# Editing a nanobody against a bacterial DUF4911 protein

The starting design is a 122-residue nanobody with no reliably predicted position on its target, a bacterial DUF4911 domain-containing protein. All structures and outcomes here are computed, and none has been tested by experiment.

Target: MYYLFYKVHNKDIAMIKFLIEAYENMMDISTIDRNLPKIQISCAKDYLDDCKAIIADLQTRFEMIKLDEPHDRSQGNY

Starting nanobody: QVQLQESGGGLVQPGGSLRLSCSASGSSISSYLMGWYRQALGKQRELVANILSKGKTVYIDSVKGRFTISRDNAKNMVYLQMNSLKPEDTAVYFCNAKGLERGGSYSVLNYWGQGTQVTVSS

Backbone model:
Amino acid sequence: MYYLFYKVHNKDIAMIKFLIEAYENMMDISTIDRNLPKIQISCAKDYLDDCKAIIADLQTRFEMIKLDEPHDRSQGNY
Amino acid sequence: QVQLQESGGGLVQPGGSLRLSCSASGSSISSYLMGWYRQALGKQRELVANILSKGKTVYIDSVKGRFTISRDNAKNMVYLQMNSLKPEDTAVYFCNAKGLERGGSYSVLNYWGQGTQVTVSS
């Protein structure tokens, strides 16, 4: 399981969650810091390339700034 | 580069069925995330279904159990079988291919067809 972290805008969280949740069993999303805000997207290892394509497509529609998470050793660059 | 051509749209009664086809050319779609999206008049384009490069399928709730996406990589084709159609399914349906460009830098390849009209008339 890979974990990816992004700073987003509060106004976009609901739509981003809605779109990510369509990919149940492949991707999941949590709001982990309401003040930043910061979201966590989890991604099944076998679908990493598909997840990257979905996230990159979302970044054309929403501002999603990739964050480094201390101790996260499993993520790739996006 | 991938070119996508949809077919199979038309006018159908509620409860009816249609099968949409998407023919891809230029490159193999075997490594692509393929999908069907739809856009109703005056609305934003929305996801209907994806079929991932490894065959996993994803559907929005409103079409689960009624629509089936499939792919035939050998023929470079993607299909959407639409059963139990409702007036709410009326839209232009678009085939989509998403992939990653090779190299050290990540770049998204994102290709769209021209769309095919589906009209479900009561």

Residues are numbered sequentially along each chain, not by an antibody scheme. Every edit is to the binder and is judged against the current lead, initially the starting design.

## Round 1

What does K56D/S107V, in CDR2 and CDR3, do?

Prediction: It ranks lower. Reversing one charge and replacing a hydroxyl with a nonpolar branch leaves the placement uncertain, so no contacts explain the drop.

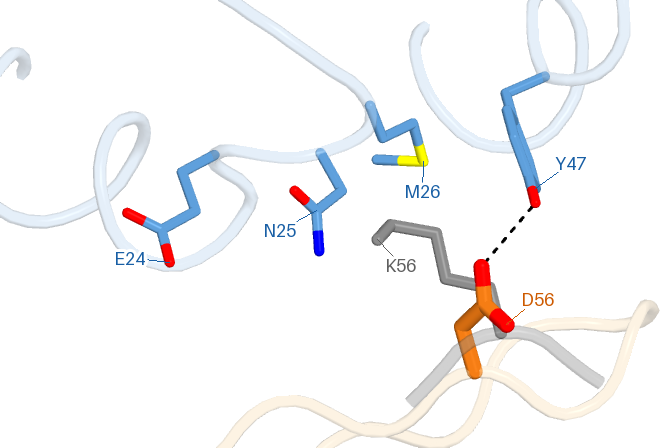
K56D near target E24, N25, M26 and Y47, with the old side chain gray, the new one orange and target residues blue. Each close-up shows one of several predicted models, with close polar atoms joined by dashes; the text goes by what most predictions agree on, which may be fewer bonds.

## Round 2

How does S53N/K54L, within CDR2, fare?

Prediction: The pair is expected to diminish binding. With a larger polar group and one less positive charge, the binder still finds no dependable position.

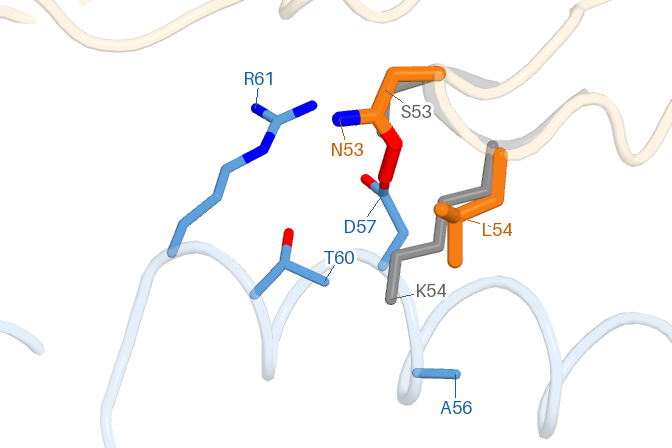
S53N/K54L overlaid near target A56, D57, T60 and R61.

## Round 3

What follows from L33M/L100A, in CDR1 and CDR3?

Prediction: This variant ranks lower. One leucine becomes more flexible and the other shrinks, but the docking remains too uncertain to say why that hurts.

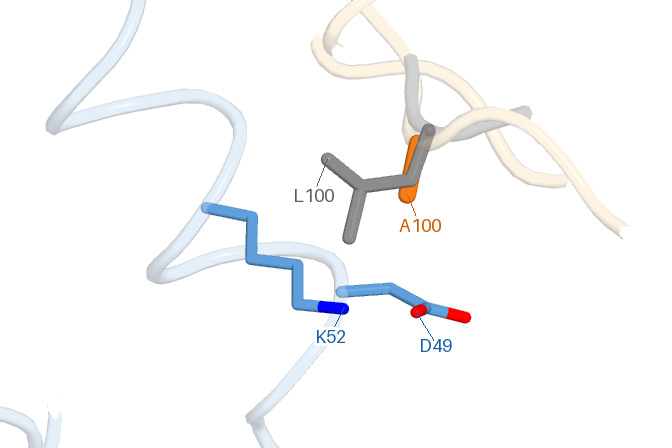
L100A overlaid near target D49 and K52.

## Round 4

What about L52T/Y106R, in CDR2 and CDR3?

Prediction: It ranks below the starting design, which remains the current lead. Both positions become more polar, with no trustworthy interface to interpret.

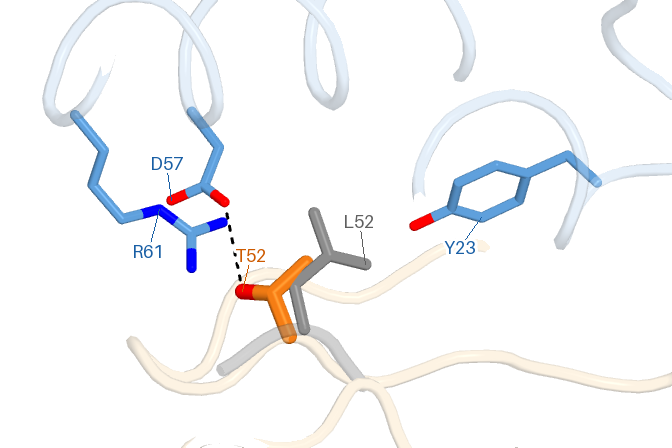
L52T overlaid near target Y23, D57 and R61.

## Round 5

How does L33V/E101D, shortening side chains in CDR1 and CDR3, compare?

Prediction: It is predicted to boost binding and becomes the current lead. A defined pose appears, with binder V33 against target D50, while binder D101 makes no lasting contact. Valine may fit better than leucine, though the edits are not separated.

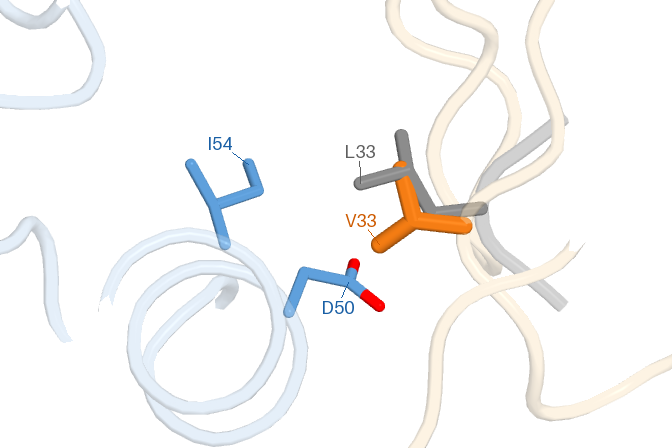
L33V near target D50 and I54.

## Round 6

What happens with V33G/L52V, in CDR1 and CDR2?

Prediction: The design ranks far lower and is set aside. Binder V33 rested on target D50, and binder L52 on target M26, Y47 and D50. Trimming both probably removes too much packing surface, and the pose becomes uncertain.

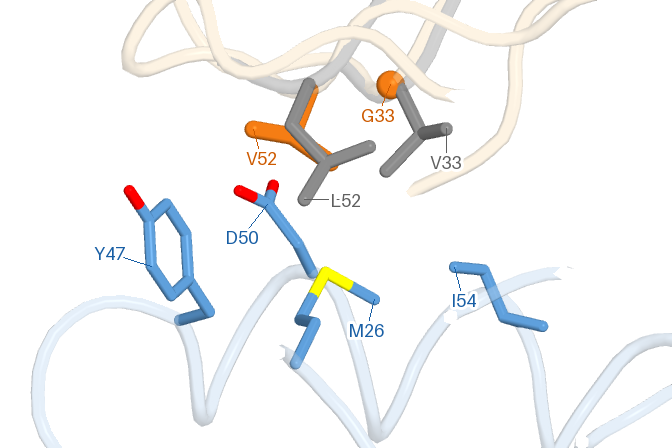
V33G/L52V overlaid near target M26, Y47, D50 and I54.

## Round 7

What do the asparagines of V33N/R102N, in CDR1 and CDR3, bring?

Prediction: They are expected to diminish binding sharply, and no reliable pose survives. Binder R102 had no steady partner, so suspicion falls on replacing the nonpolar V33 beside target D50, though either edit could matter.

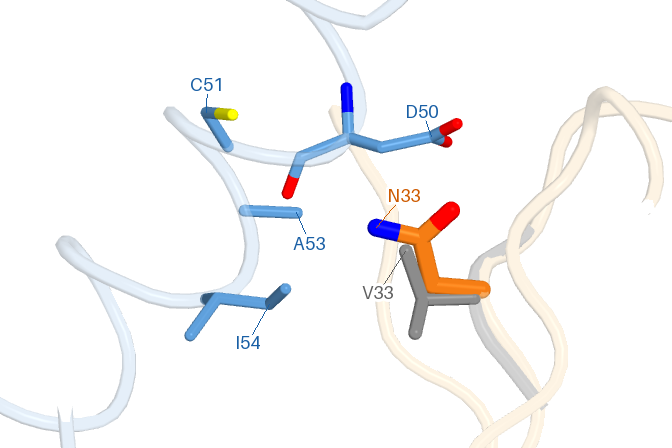
V33N overlaid near target D50, C51, A53 and I54.

## Round 8

How does N50F, alone in CDR2, perform?

Prediction: It ranks far lower. Binder N50 touched and hydrogen-bonded to target Y23, whereas the variant has no settled placement. Phenylalanine cannot make that bond and is probably too bulky here.

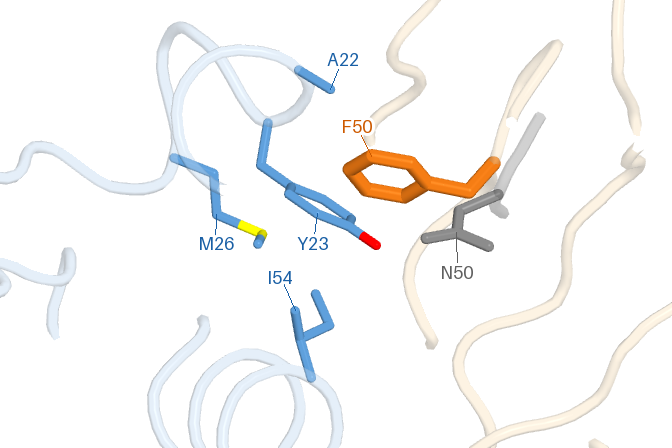
N50F near target A22, Y23, M26 and I54.

## Round 9

Does L100I, in CDR3, change anything?

Prediction: The ranking is essentially unchanged, and the current lead keeps leucine. Both isomers lie against target K52 and A53, suggesting that this patch tolerates either branching pattern.

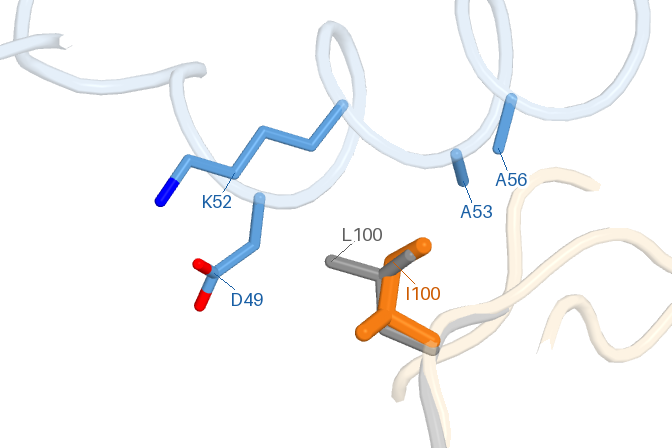
L100I near target D49, K52, A53 and A56.

## Round 10

What does removing a CDR3 side chain with V108G do?

Prediction: The edit is predicted to boost binding and is carried forward. Valine pressed against target A56, which glycine only grazes, while binder L100 gains contact with target D49. Less bulk or more flexibility may let the loop settle better.

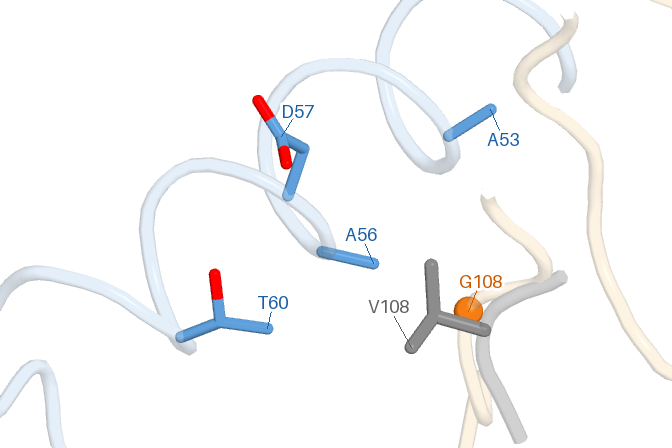
V108G near target A53, A56, D57 and T60.

## Round 11

Where does L52F/K56D, in CDR2, rank?

Prediction: Higher, making it the current lead. Binder F52 keeps leucine's contacts with target M26, Y47 and D50 and adds Y23 and I54, plausibly suiting this largely hydrophobic patch. Binder D56 still touches target M26 and Y47 and adds backbone and side-chain hydrogen bonds to Y47.

Elsewhere, binder K54 gains contact with target Y47 and binder V58 with target E24. Hydrogen bonds from binder N50 to target Y23 and binder K54 to the target D46 backbone disappear, and binder D61 approaches the like-charged target E24. K56D also appeared in round 1's lower-ranked pair, so its value may depend on context.

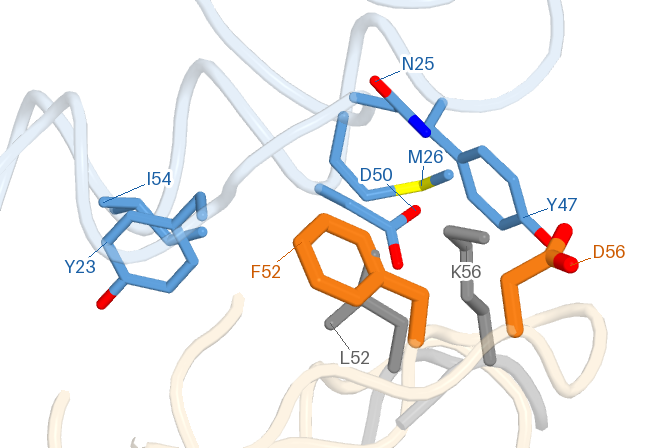
L52F/K56D near target Y23, N25, M26, Y47, D50 and I54.

## Round 12

What comes of introducing hydroxyls with V33T/F52Y, in CDR1 and CDR2?

Prediction: The pair ranks far lower, and the placement becomes unreliable. Binder V33 met target D50, and binder F52 covered the adjoining hydrophobic patch. Burying a hydroxyl without a partner could be costly at either position.

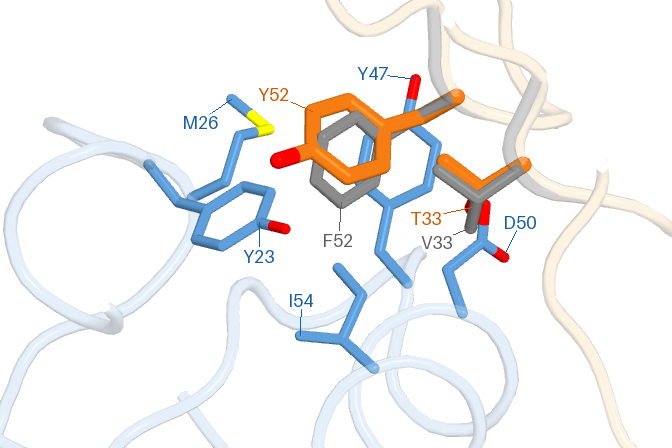
V33T/F52Y overlaid near target Y23, M26, Y47, D50 and I54.

## Round 13

How does N50S/Y106G, in CDR2 and CDR3, fare?

Prediction: It ranks higher and becomes the current lead. Serine only brushes target Y23, where asparagine packed, and binder position 106 has no steady contact before or after. Binder L47 now reaches target Y23 and binder K98 reaches target A53, while binder V58 leaves target E24. Smaller side chains may allow closer seating, but neither edit is isolated.

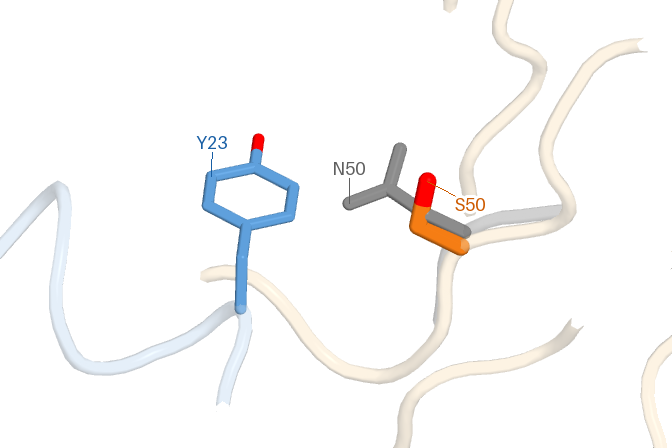
N50S near target Y23.

## Round 14

What is the effect of D56K/K98L, in CDR2 and CDR3?

Prediction: It should diminish binding and is not kept. Binder K56 touches target M26 and Y47 but lacks aspartate's hydrogen bonds. Binder L98 still meets target I54 and D57, but loses lysine's salt bridge to D57 and contact with A53. These losses probably outweigh separating binder D61 from target E24.

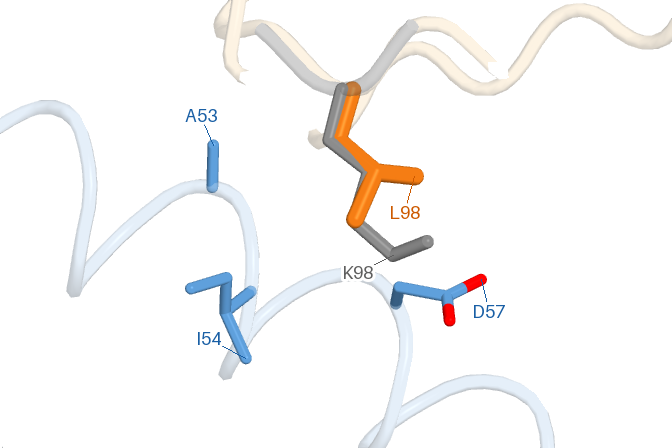
K98L near target A53, I54 and D57.

## Round 15

How does F52L/S53T, within CDR2, compare?

Prediction: It ranks far lower. Leucine keeps phenylalanine's partners except target I54, while threonine retains serine's hydrogen bonds to target D50 and adds packing there. Binder L47 leaves target Y23, binder D56 loses its backbone bond to target Y47, and binder D61 moves away from target E24. A less filled patch or crowding by threonine could explain the drop.

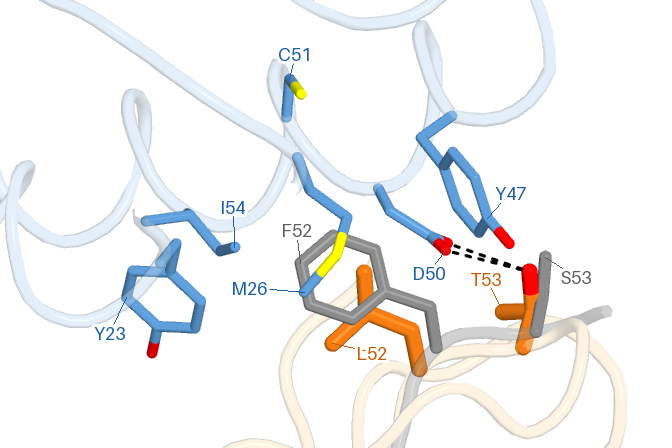
F52L/S53T near target Y23, M26, Y47, D50, C51 and I54.

## Round 16

What does D56Y/L100N, in CDR2 and CDR3, do?

Prediction: It is expected to diminish binding greatly. Binder Y56 touches target M26 and Y47 without aspartate's hydrogen bonds. Binder N100 stays against target K52 and A53 but trades packing on D49 for a bond to its backbone. The pose shifts, parting binder K98 from target A53 and binder D61 from target E24, so the cause is hard to assign.

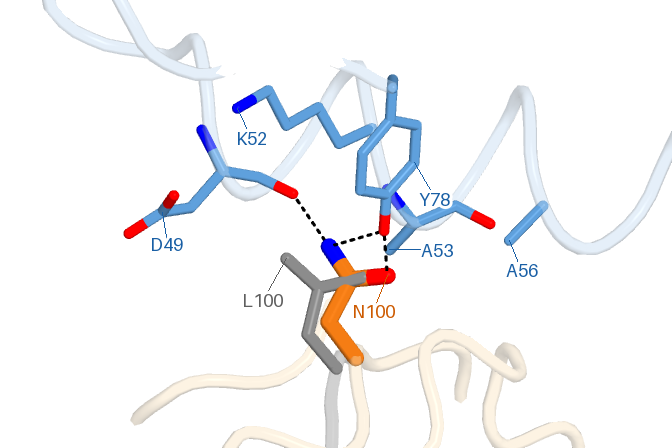
L100N near target D49, K52, A53, A56 and Y78.

## The final design and what the target wants

The best design comes from round 13 and carries L33V/N50S/L52F/K56D/E101D/Y106G/V108G. It ranks far above the start, with a confidently predicted interface.

Final nanobody: QVQLQESGGGLVQPGGSLRLSCSASGSSISSYVMGWYRQALGKQRELVASIFSKGDTVYIDSVKGRFTISRDNAKNMVYLQMNSLKPEDTAVYFCNAKGLDRGGSGSGLNYWGQGTQVTVSS

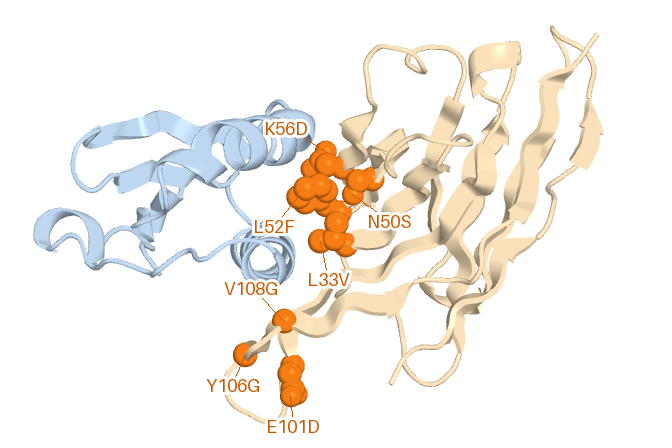
The whole complex, with the target pale blue, the binder pale orange and side chains that differ from the start as orange spheres.

The predictions favor a nonpolar center, with binder F52 across target Y23, M26, Y47, D50 and I54. Beside it, compact binder V33 meets target D50, and binder L47 and V58 meet target Y23. Binder position 100 suits leucine or isoleucine against target K52 and A53.

Polar contacts surround that center. Binder S53 hydrogen-bonds to target D50, binder D56 to target Y47, binder Y37 to target Y23 and binder N110 to target D57. Binder K98 and K64 form salt bridges with target D57 and E24, respectively.

The predictions also favor glycine at binder position 108 and, less certainly, small residues at 50 and 106. They disfavor a bulky ring at 50. On the evidence of paired edits only, they also discourage polar residues or glycine at 33, shrinking or hydroxylating F52, and giving up the polar contacts of D56 and K98.